The target was a YecA family protein from Oleispira; the chain modelled may be only one domain of it. Target sequence: MQKNISIPFHQFANAMVTISALGSPSGLHGWLTGYLSTGARLDDAQWQVEAENYLETPEALPKPVQSLMTIFYGWVLQGLKNESMNFTLFLPESDDAELSQQVDAMAQWCKGFLDGFGAAGKISGKLDAETREVLQHFDAFSQVELTADDSPEDSEDLLHELVEHARVAALTVFLAFNQPESGETKIIDEDAPSGSGQLH

The binder was a nanobody, a single antibody domain that reaches its target mainly through three loops, CDR1, CDR2 and CDR3. Starting binder sequence: QVQLQESGGGLVQAGGSLRLSCAASGITGLVLRVAWYRQTPGKQRERIAIISLWTEPDYVDSVKGRFTISRDDAKNTMYLQMNSLIPEDTAVYYCNLRAILGKNIESFWGRGTQVTVSS

Modelled complex:
Amino acid sequence: MQKNISIPFHQFANAMVTISALGSPSGLHGWLTGYLSTGARLDDAQWQVEAENYLETPEALPKPVQSLMTIFYGWVLQGLKNESMNFTLFLPESDDAELSQQVDAMAQWCKGFLDGFGAAGKISGKLDAETREVLQHFDAFSQVELTADDSPEDSEDLLHELVEHARVAALTVFLAFNQPESGETKIIDEDAPSGSGQLH
Amino acid sequence: QVQLQESGGGLVQAGGSLRLSCAASGITGLVLRVAWYRQTPGKQRERIAIISLWTEPDYVDSVKGRFTISRDDAKNTMYLQMNSLIPEDTAVYYCNLRAILGKNIESFWGRGTQVTVSS
């Protein structure tokens, strides 16, 4: 089990500042999660292009940042595929950011998810009701702001609640379109454990 | 303006059942969660049942297996089915709702309904 792969938010965010990226680190994670949730995949060259486009950098990504993007892609996908990897939203730590900044990052994550899901463009046909509901929830979450009037305790409880909702919803979409079998055909898994927690 | 109204409380014998209702009006946004709380005099209000987006209902141990939270989205109403009632369940019961209204998240409370369980 590969438990050593961890990307600290602060270090990633600093790398983005160094290259003058305009795109959000949380939003990038959301974008990739949304893209992968459709079952679509990118090879490394394609991912580099999409990451550069999302980040809106003034110049091509430096080689060290390209390597970081390659690691980031694998890290996100591995998290989505493996429940023991504890998939979580990529957000600033409470030690490093005010609560309003954390809520804003969660909102940017949800907006990123919508953009990445749409960019995949490879799902033809009508979305099922559950997936449409997730997208509607993420649209609502993407607009949320905290004000100075909100109490710290209520705001922390709120953030935890929204983040957990977004996490479960994203996994639900991923699992709906990313069945273990080859191709895009869904499989009815009659042995699926009821204890996976992220499935309905 | 969002308003919550509880009903269904009253006096019941131990071992009996009650069904509480909470009717919500004025909801114009996304409901994140609904919950039931109860409070006995001199004690803090306790959350006893909650239903959130994408999760199964959750309960405190003292009511688990006896109480069931549910909701009817068509009627904007939530329910608390209370079975096998005991005198310790005597309390004022409140419904609570949290929703996204535009850019803001707000929490709403009903006025409460008394449940009294006699031995």

Residues are numbered sequentially along each chain, not by an antibody scheme. All structures and binding effects described here were computed, not measured, and may be wrong.

The modelled site was largely helical and had two characters. One part was greasy, formed by target residues Val134, Ala140, Phe141, Val144, Leu158, Leu162, Val168 and Ala169, with His137 and His165 among them. The other was acidic, with Glu145, Asp150, Asp154, Asp157 and Glu161. In the starting design, binder Leu30 and Leu32 (CDR1), Leu53 and Trp54 (CDR2), and Ile100 and Ile105 (CDR3) covered the greasy part. Binder Arg33 (CDR1) formed a salt bridge with Glu161, Arg98 (CDR3) with Asp157 and Glu161, and Lys103 (CDR3) with Glu145. Each trial below was compared with the parent, the best design up to that point.

Trial 1 combined W54Y in CDR2 with A99I and N104Y in CDR3. The set was predicted to be advantageous and became the parent. Trp54 had packed against target Val134, His137, Val168 and Ala169 and hydrogen-bonded to His137. Tyr54 kept that bond and most of the packing, exchanging Val134 for His165. Tyr104 packed on Thr147, which Asn104 had only grazed, while residue 99 touched nothing steadily. A smaller aromatic with a polar end probably suited this mixed pocket, but the three replacements were not separated.

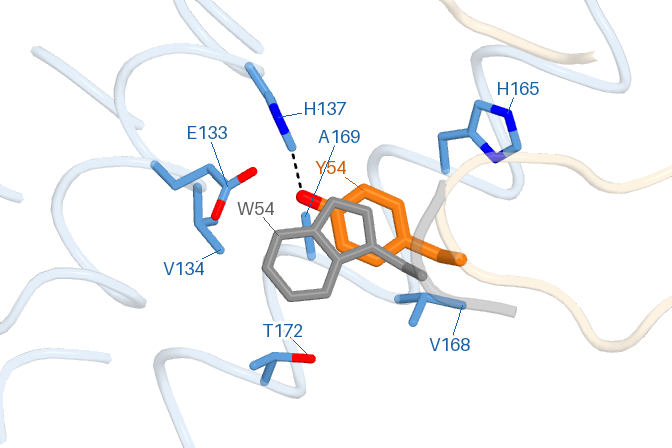
W54Y, with the old side chain in gray, the new one in orange and target residues including His137, His165, Val168 and Ala169 in blue. Dashes in these pictures mark polar contacts in a single prediction; the text goes by what most predictions agree on, which may be fewer bonds.

Trial 2 paired L32T in CDR1 with G102V in CDR3. The pair was computed to be strongly unfavorable, and the parent stayed. In the parent, Leu32 packed on target Leu162 and Gly102 lightly touched Gln143. The variant could not be placed with confidence, so its new contacts are unknown. Threonine is smaller and more polar than leucine, a likely handicap beside Leu162, though the valine may have contributed.

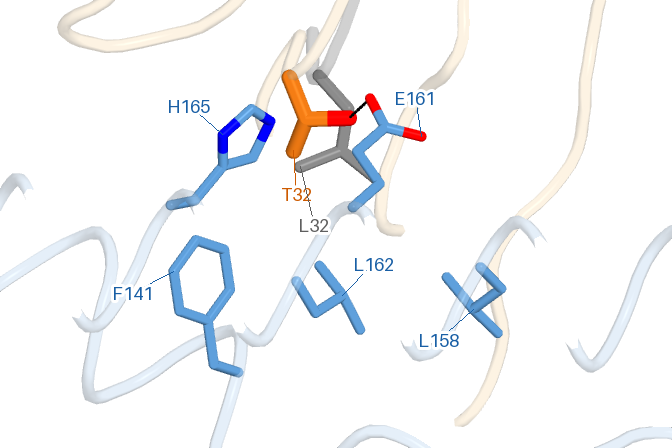
L32T, drawn with target residues Phe141, Leu158, Glu161, Leu162 and His165.

Trial 3 brought together R33Y in CDR1 and Y54F/T55S in CDR2. This set was predicted to be severely damaging and was dropped. Arg33 had lain against target Glu161, Tyr54 had bonded to His137, and Thr55 had brushed His165. No reliable placement emerged for the variant. Phenylalanine cannot supply the tyrosine's hydroxyl, and Tyr33 lacks arginine's positive charge; either loss could have mattered.

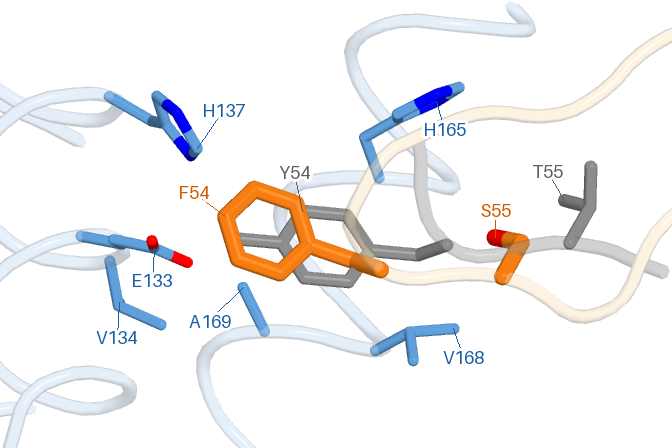
Y54F and T55S, drawn with target residues including His137, His165, Val168 and Ala169.

Trial 4 tested S52F in CDR2 with R98K and K103N in CDR3. Binding was computed to be far less favorable, so the parent was kept. Ser52 had made only light contact with target Glu161 and His165. Arg98 bridged Asp157 and Glu161, and Lys103 bridged Glu145 while also pairing with it backbone to backbone. The variant's pose was too uncertain to read. R98K preserved charge but K103N removed it, which may have weakened the match to the acidic surface; the bulky Phe52 is another possible cause.

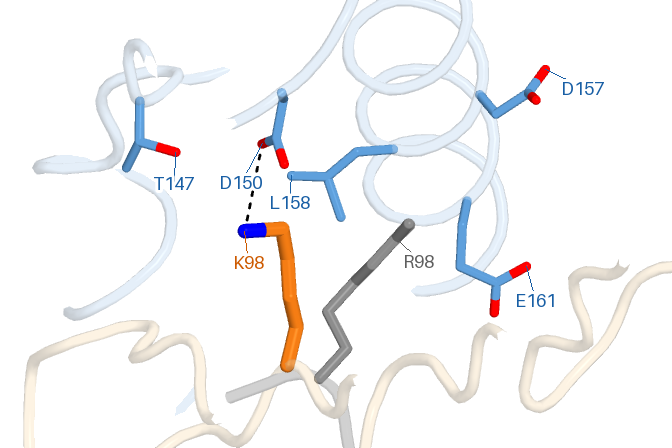
R98K, drawn with target residues Asp150, Asp157, Leu158 and Glu161, among others.

Trial 5 joined R33Y in CDR1 to G102H in CDR3. The combination was predicted to be highly damaging, and the parent was unchanged. Arg33 packed on target Glu161, and Gly102 sat lightly near Gln143. Again the model gave no dependable arrangement. Loss of positive charge facing Glu161 is a plausible reason, but R33Y had now appeared twice, each time with other replacements, so its own effect remained open.

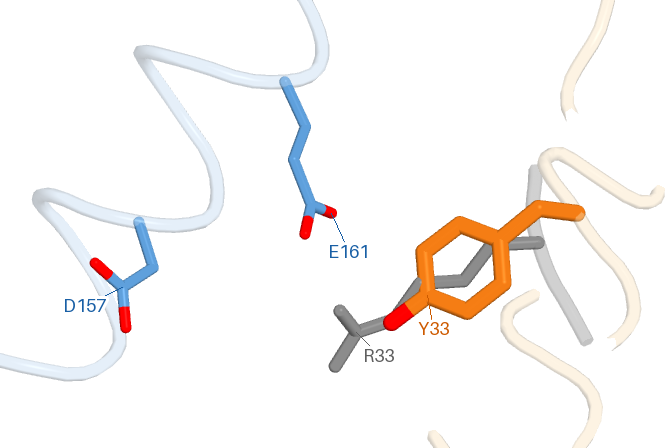
R33Y, drawn with target residues Asp157 and Glu161.

Trial 6 introduced L30Y in CDR1, Y54R in CDR2 and I105R in CDR3. The trio was computed to be very unfavorable and was not carried forward. Leu30 had packed on target His137 and Phe141, Tyr54 on the His137/His165 pocket, and Ile105 on Val144, Leu158 and Leu162. The variant had no trustworthy pose. Placing a charged arginine among the nonpolar neighbors of residue 105 was probably costly, but the trial cannot apportion the loss.

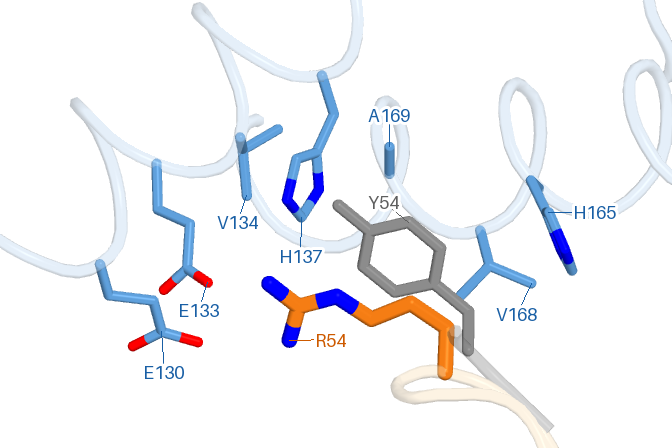
Y54R, laid onto the earlier design's pose, with target residues including Glu130, Glu133, His137 and His165.

Trial 7 paired L32F in CDR1 with R98Y in CDR3. A large loss was predicted, and the parent stood. Here the contacts could be read. Phe32 still packed on target Leu162 and added Leu158 and His165. Tyr98 kept its packing on Leu158 but lost the salt bridges to Asp157 and Glu161. The lost charge pairing is the likelier explanation, since Phe32 touched more of the target than Leu32 had.

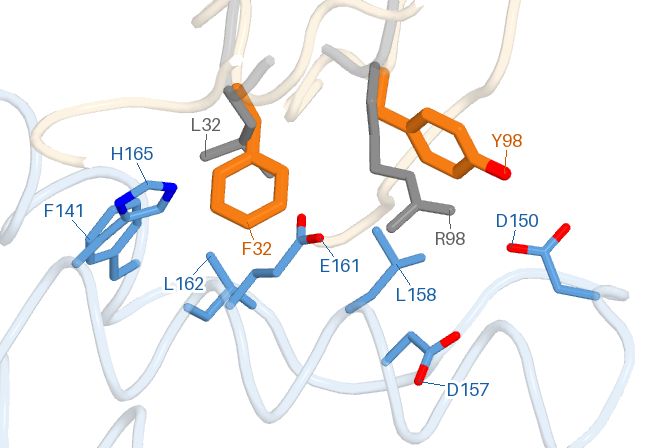
L32F and R98Y, drawn with target residues including Asp157, Leu158, Glu161, Leu162 and His165.

Trial 8 made two replacements in CDR3, I105V and S107D. Together they were predicted to be advantageous, and the variant became the parent. Val105 still packed on target Val144 and Leu158 but gave up Leu162, and residue 107 had no steady contact before or after. Arg33 also loosened from Glu161. These contacts do not explain the gain.

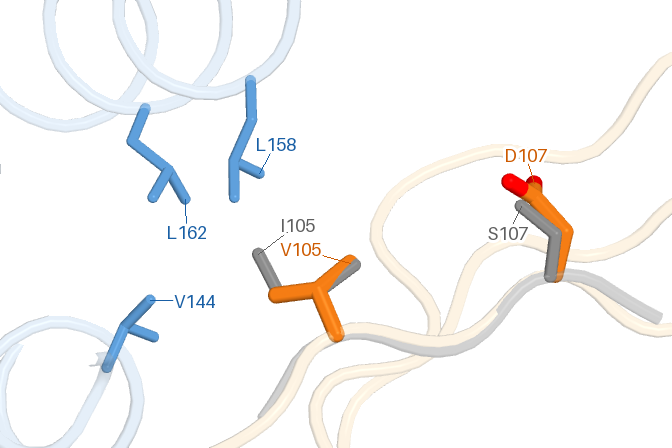
I105V and S107D, drawn with target residues Val144, Leu158 and Leu162.

Trial 9 changed two CDR1 residues, R33H and V34M. The pair was computed to be favorable and was carried forward. Arg33 had by then only skimmed target Glu161; His33 packed on it and formed a hydrogen bond. Residue 34 made no steady contact in either form. The backbone of Leu32 also gained a hydrogen bond to target His165. A polar ring that can carry positive charge plausibly suits Glu161, although V34M could have helped indirectly.

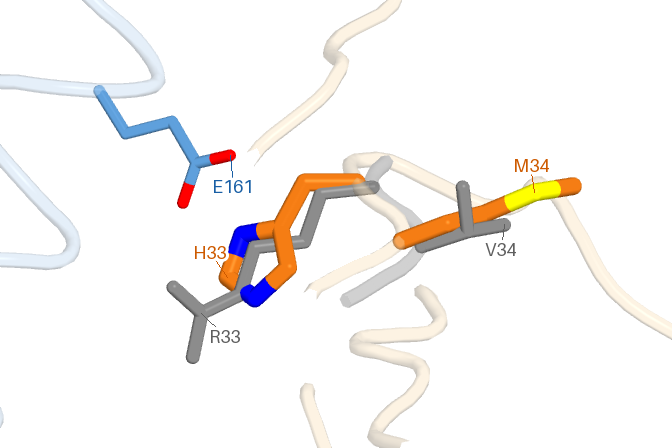
R33H and V34M, drawn with target residue Glu161.

Trial 10 combined L101I and E106R in CDR3. The pair was predicted to be tolerated, with essentially no change, and the parent was retained. Neither position touched the target steadily before or after, which fits the neutral result.

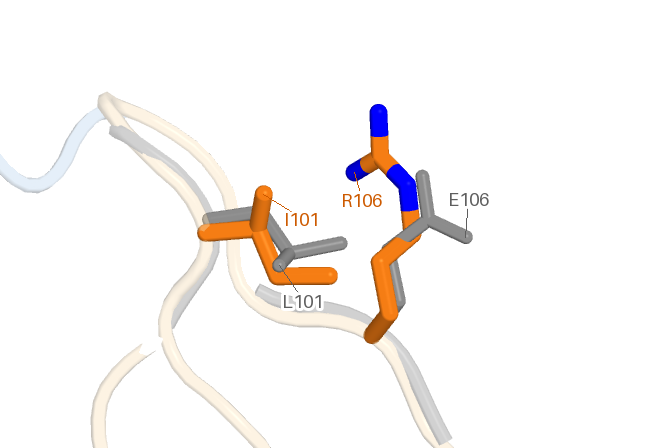
L101I and E106R, with no target residue close enough to be drawn.

Trial 11 set T55G in CDR2 beside L101I in CDR3. Binding was computed to be about equal, so the parent remained. Thr55 had only brushed target Glu164 and His165, and Gly55 made no steady contact. Tyr54 lost its packing on Val134 and His137. The small direct role of residue 55 is consistent with the outcome.

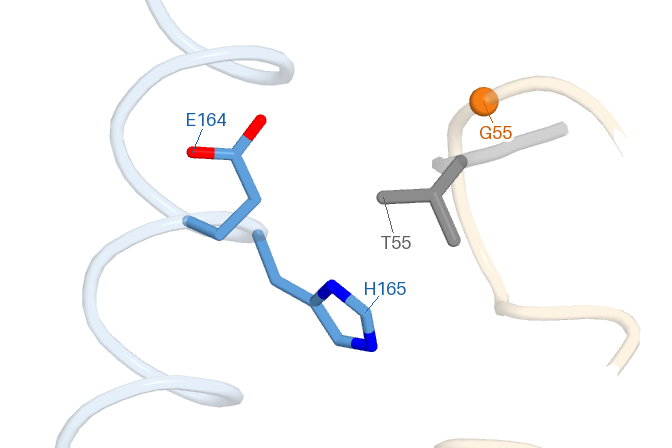
T55G, drawn with target residues Glu164 and His165.

Trial 12 joined L32V in CDR1 to Y54R in CDR2. The pair was predicted to be severely damaging and was set aside. Val32 kept target Leu162 and gained Glu161, but lost Phe141 and the backbone bond to His165. Arg54 formed salt bridges with Glu130 and Glu133, yet gave up Val134, Val168 and the His137 bond. Other new polar links appeared, including binder Arg47 with Asp157. Added charge pairing evidently did not make up for the combined losses, perhaps because the pocket at residue 54 favors an aromatic.

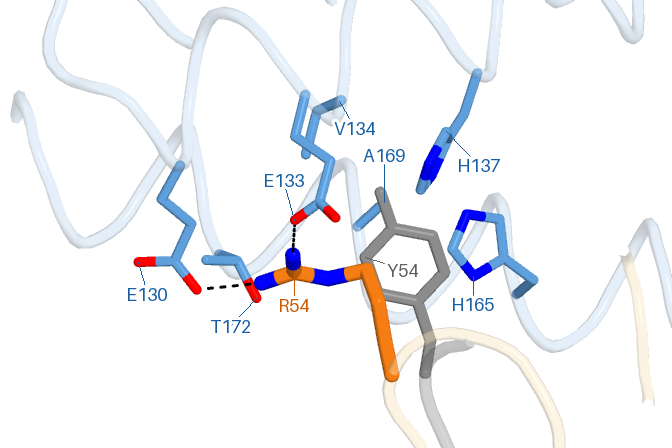
Y54R, drawn with target residues including Glu130, Glu133, His137, His165 and Ala169.

Trial 13 combined S52A in CDR2 with L101I/E106R in CDR3. The set was computed to be neutral, and the parent did not change. Ala52 touched target Glu161 and His165 as lightly as Ser52 had, and the two CDR3 residues still made no steady contact. The serine hydroxyl therefore seemed dispensable.

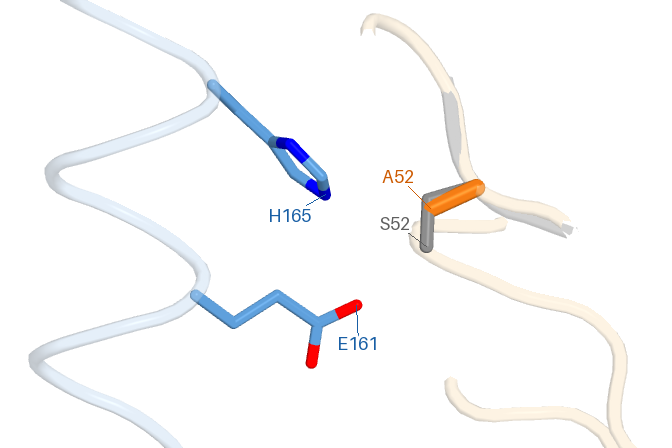
S52A, drawn with target residues Glu161 and His165.

Trial 14 made three CDR2 replacements, S52M, Y54L and T55N. They were predicted to be highly damaging together, and the parent was kept. Met52 packed on target Glu161, and Asn55 made only light contacts. Leu54 retained His165 and Ala169 but lost Val134, His137 and Val168, along with the hydrogen bond. Losing both the aromatic ring and its polar group is a probable cause.

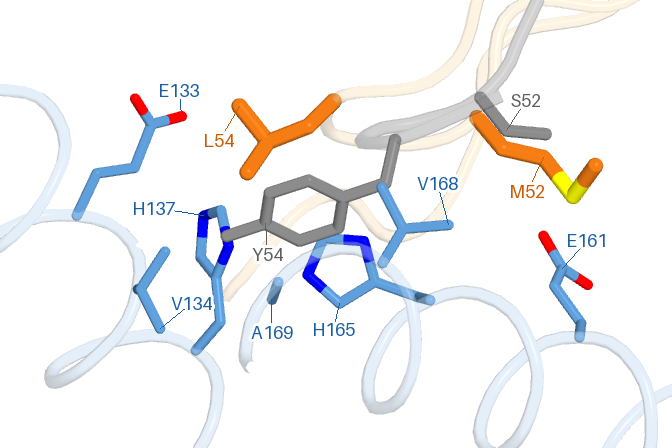
Y54L and S52M, drawn with target residues including His137, Glu161, His165 and Val168.

Trial 15 brought in E56G in CDR2 and V105W/E106R in CDR3. The set was computed to be favorable and was carried forward. Val105 had packed on target Val144 and Leu158; Trp105 kept Leu158 and reached Asp150 and Asp154. Residues 56 and 106 had no steady contacts. Lys103 lost its salt bridge to Glu145, and Tyr104 its packing on Thr147. The wider reach of tryptophan may have outweighed those losses, though E56G was not tested apart from it.

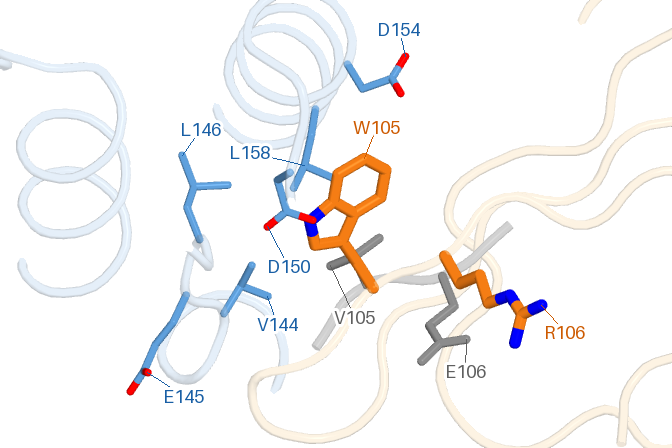
V105W and E106R, drawn with target residues including Val144, Asp150, Asp154 and Leu158.

The variant from trial 15 was the best design overall, predicted to bind far better than the starting one. Final binder sequence: QVQLQESGGGLVQAGGSLRLSCAASGITGLVLHMAWYRQTPGKQRERIAIISLYTGPDYVDSVKGRFTISRDDAKNTMYLQMNSLIPEDTAVYYCNLRIILGKYWRDFWGRGTQVTVSS

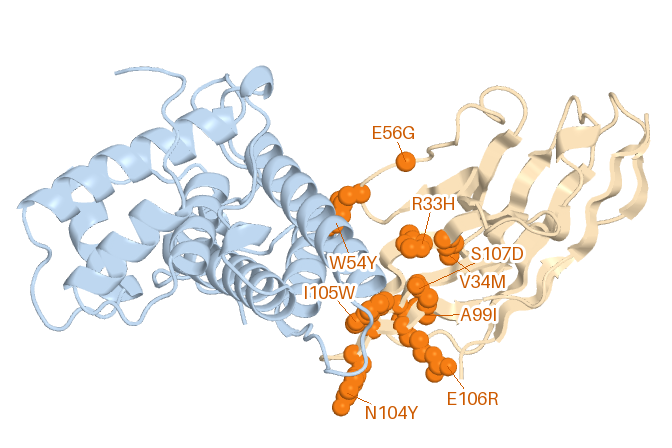
The whole final complex, with the target in pale blue, the binder in pale orange and the changed side chains as orange spheres.

The predictions favored a binder that matched both characters of this site. At position 54, tyrosine was preferred: it combined packing around target His137, His165, Val168 and Ala169 with a hydrogen bond to His137, while phenylalanine, arginine and leucine appeared only in sets with large predicted losses. Leucine was best kept at 32, where threonine, phenylalanine and valine all belonged to poor combinations. Leu30, Leu53 and Ile100 supplied further nonpolar packing. Against the acidic residues, Arg98 was worth keeping for Asp157 and Glu161, and histidine served at 33 beside Glu161, where tyrosine twice accompanied large losses. Lys103 stayed paired with Glu145 through the backbone even without its salt bridge. Position 105 accepted valine and then tryptophan in favorable sets, whereas arginine there came with a poor one. Positions 101 and 106, away from the target, tolerated change, as did 52 and 55 when made smaller, to alanine and glycine. The predictions advise against bulk at 52, replacing Gly102, and trading the aromatic at 54 for charge, but these cautions rest on combined replacements and remain provisional.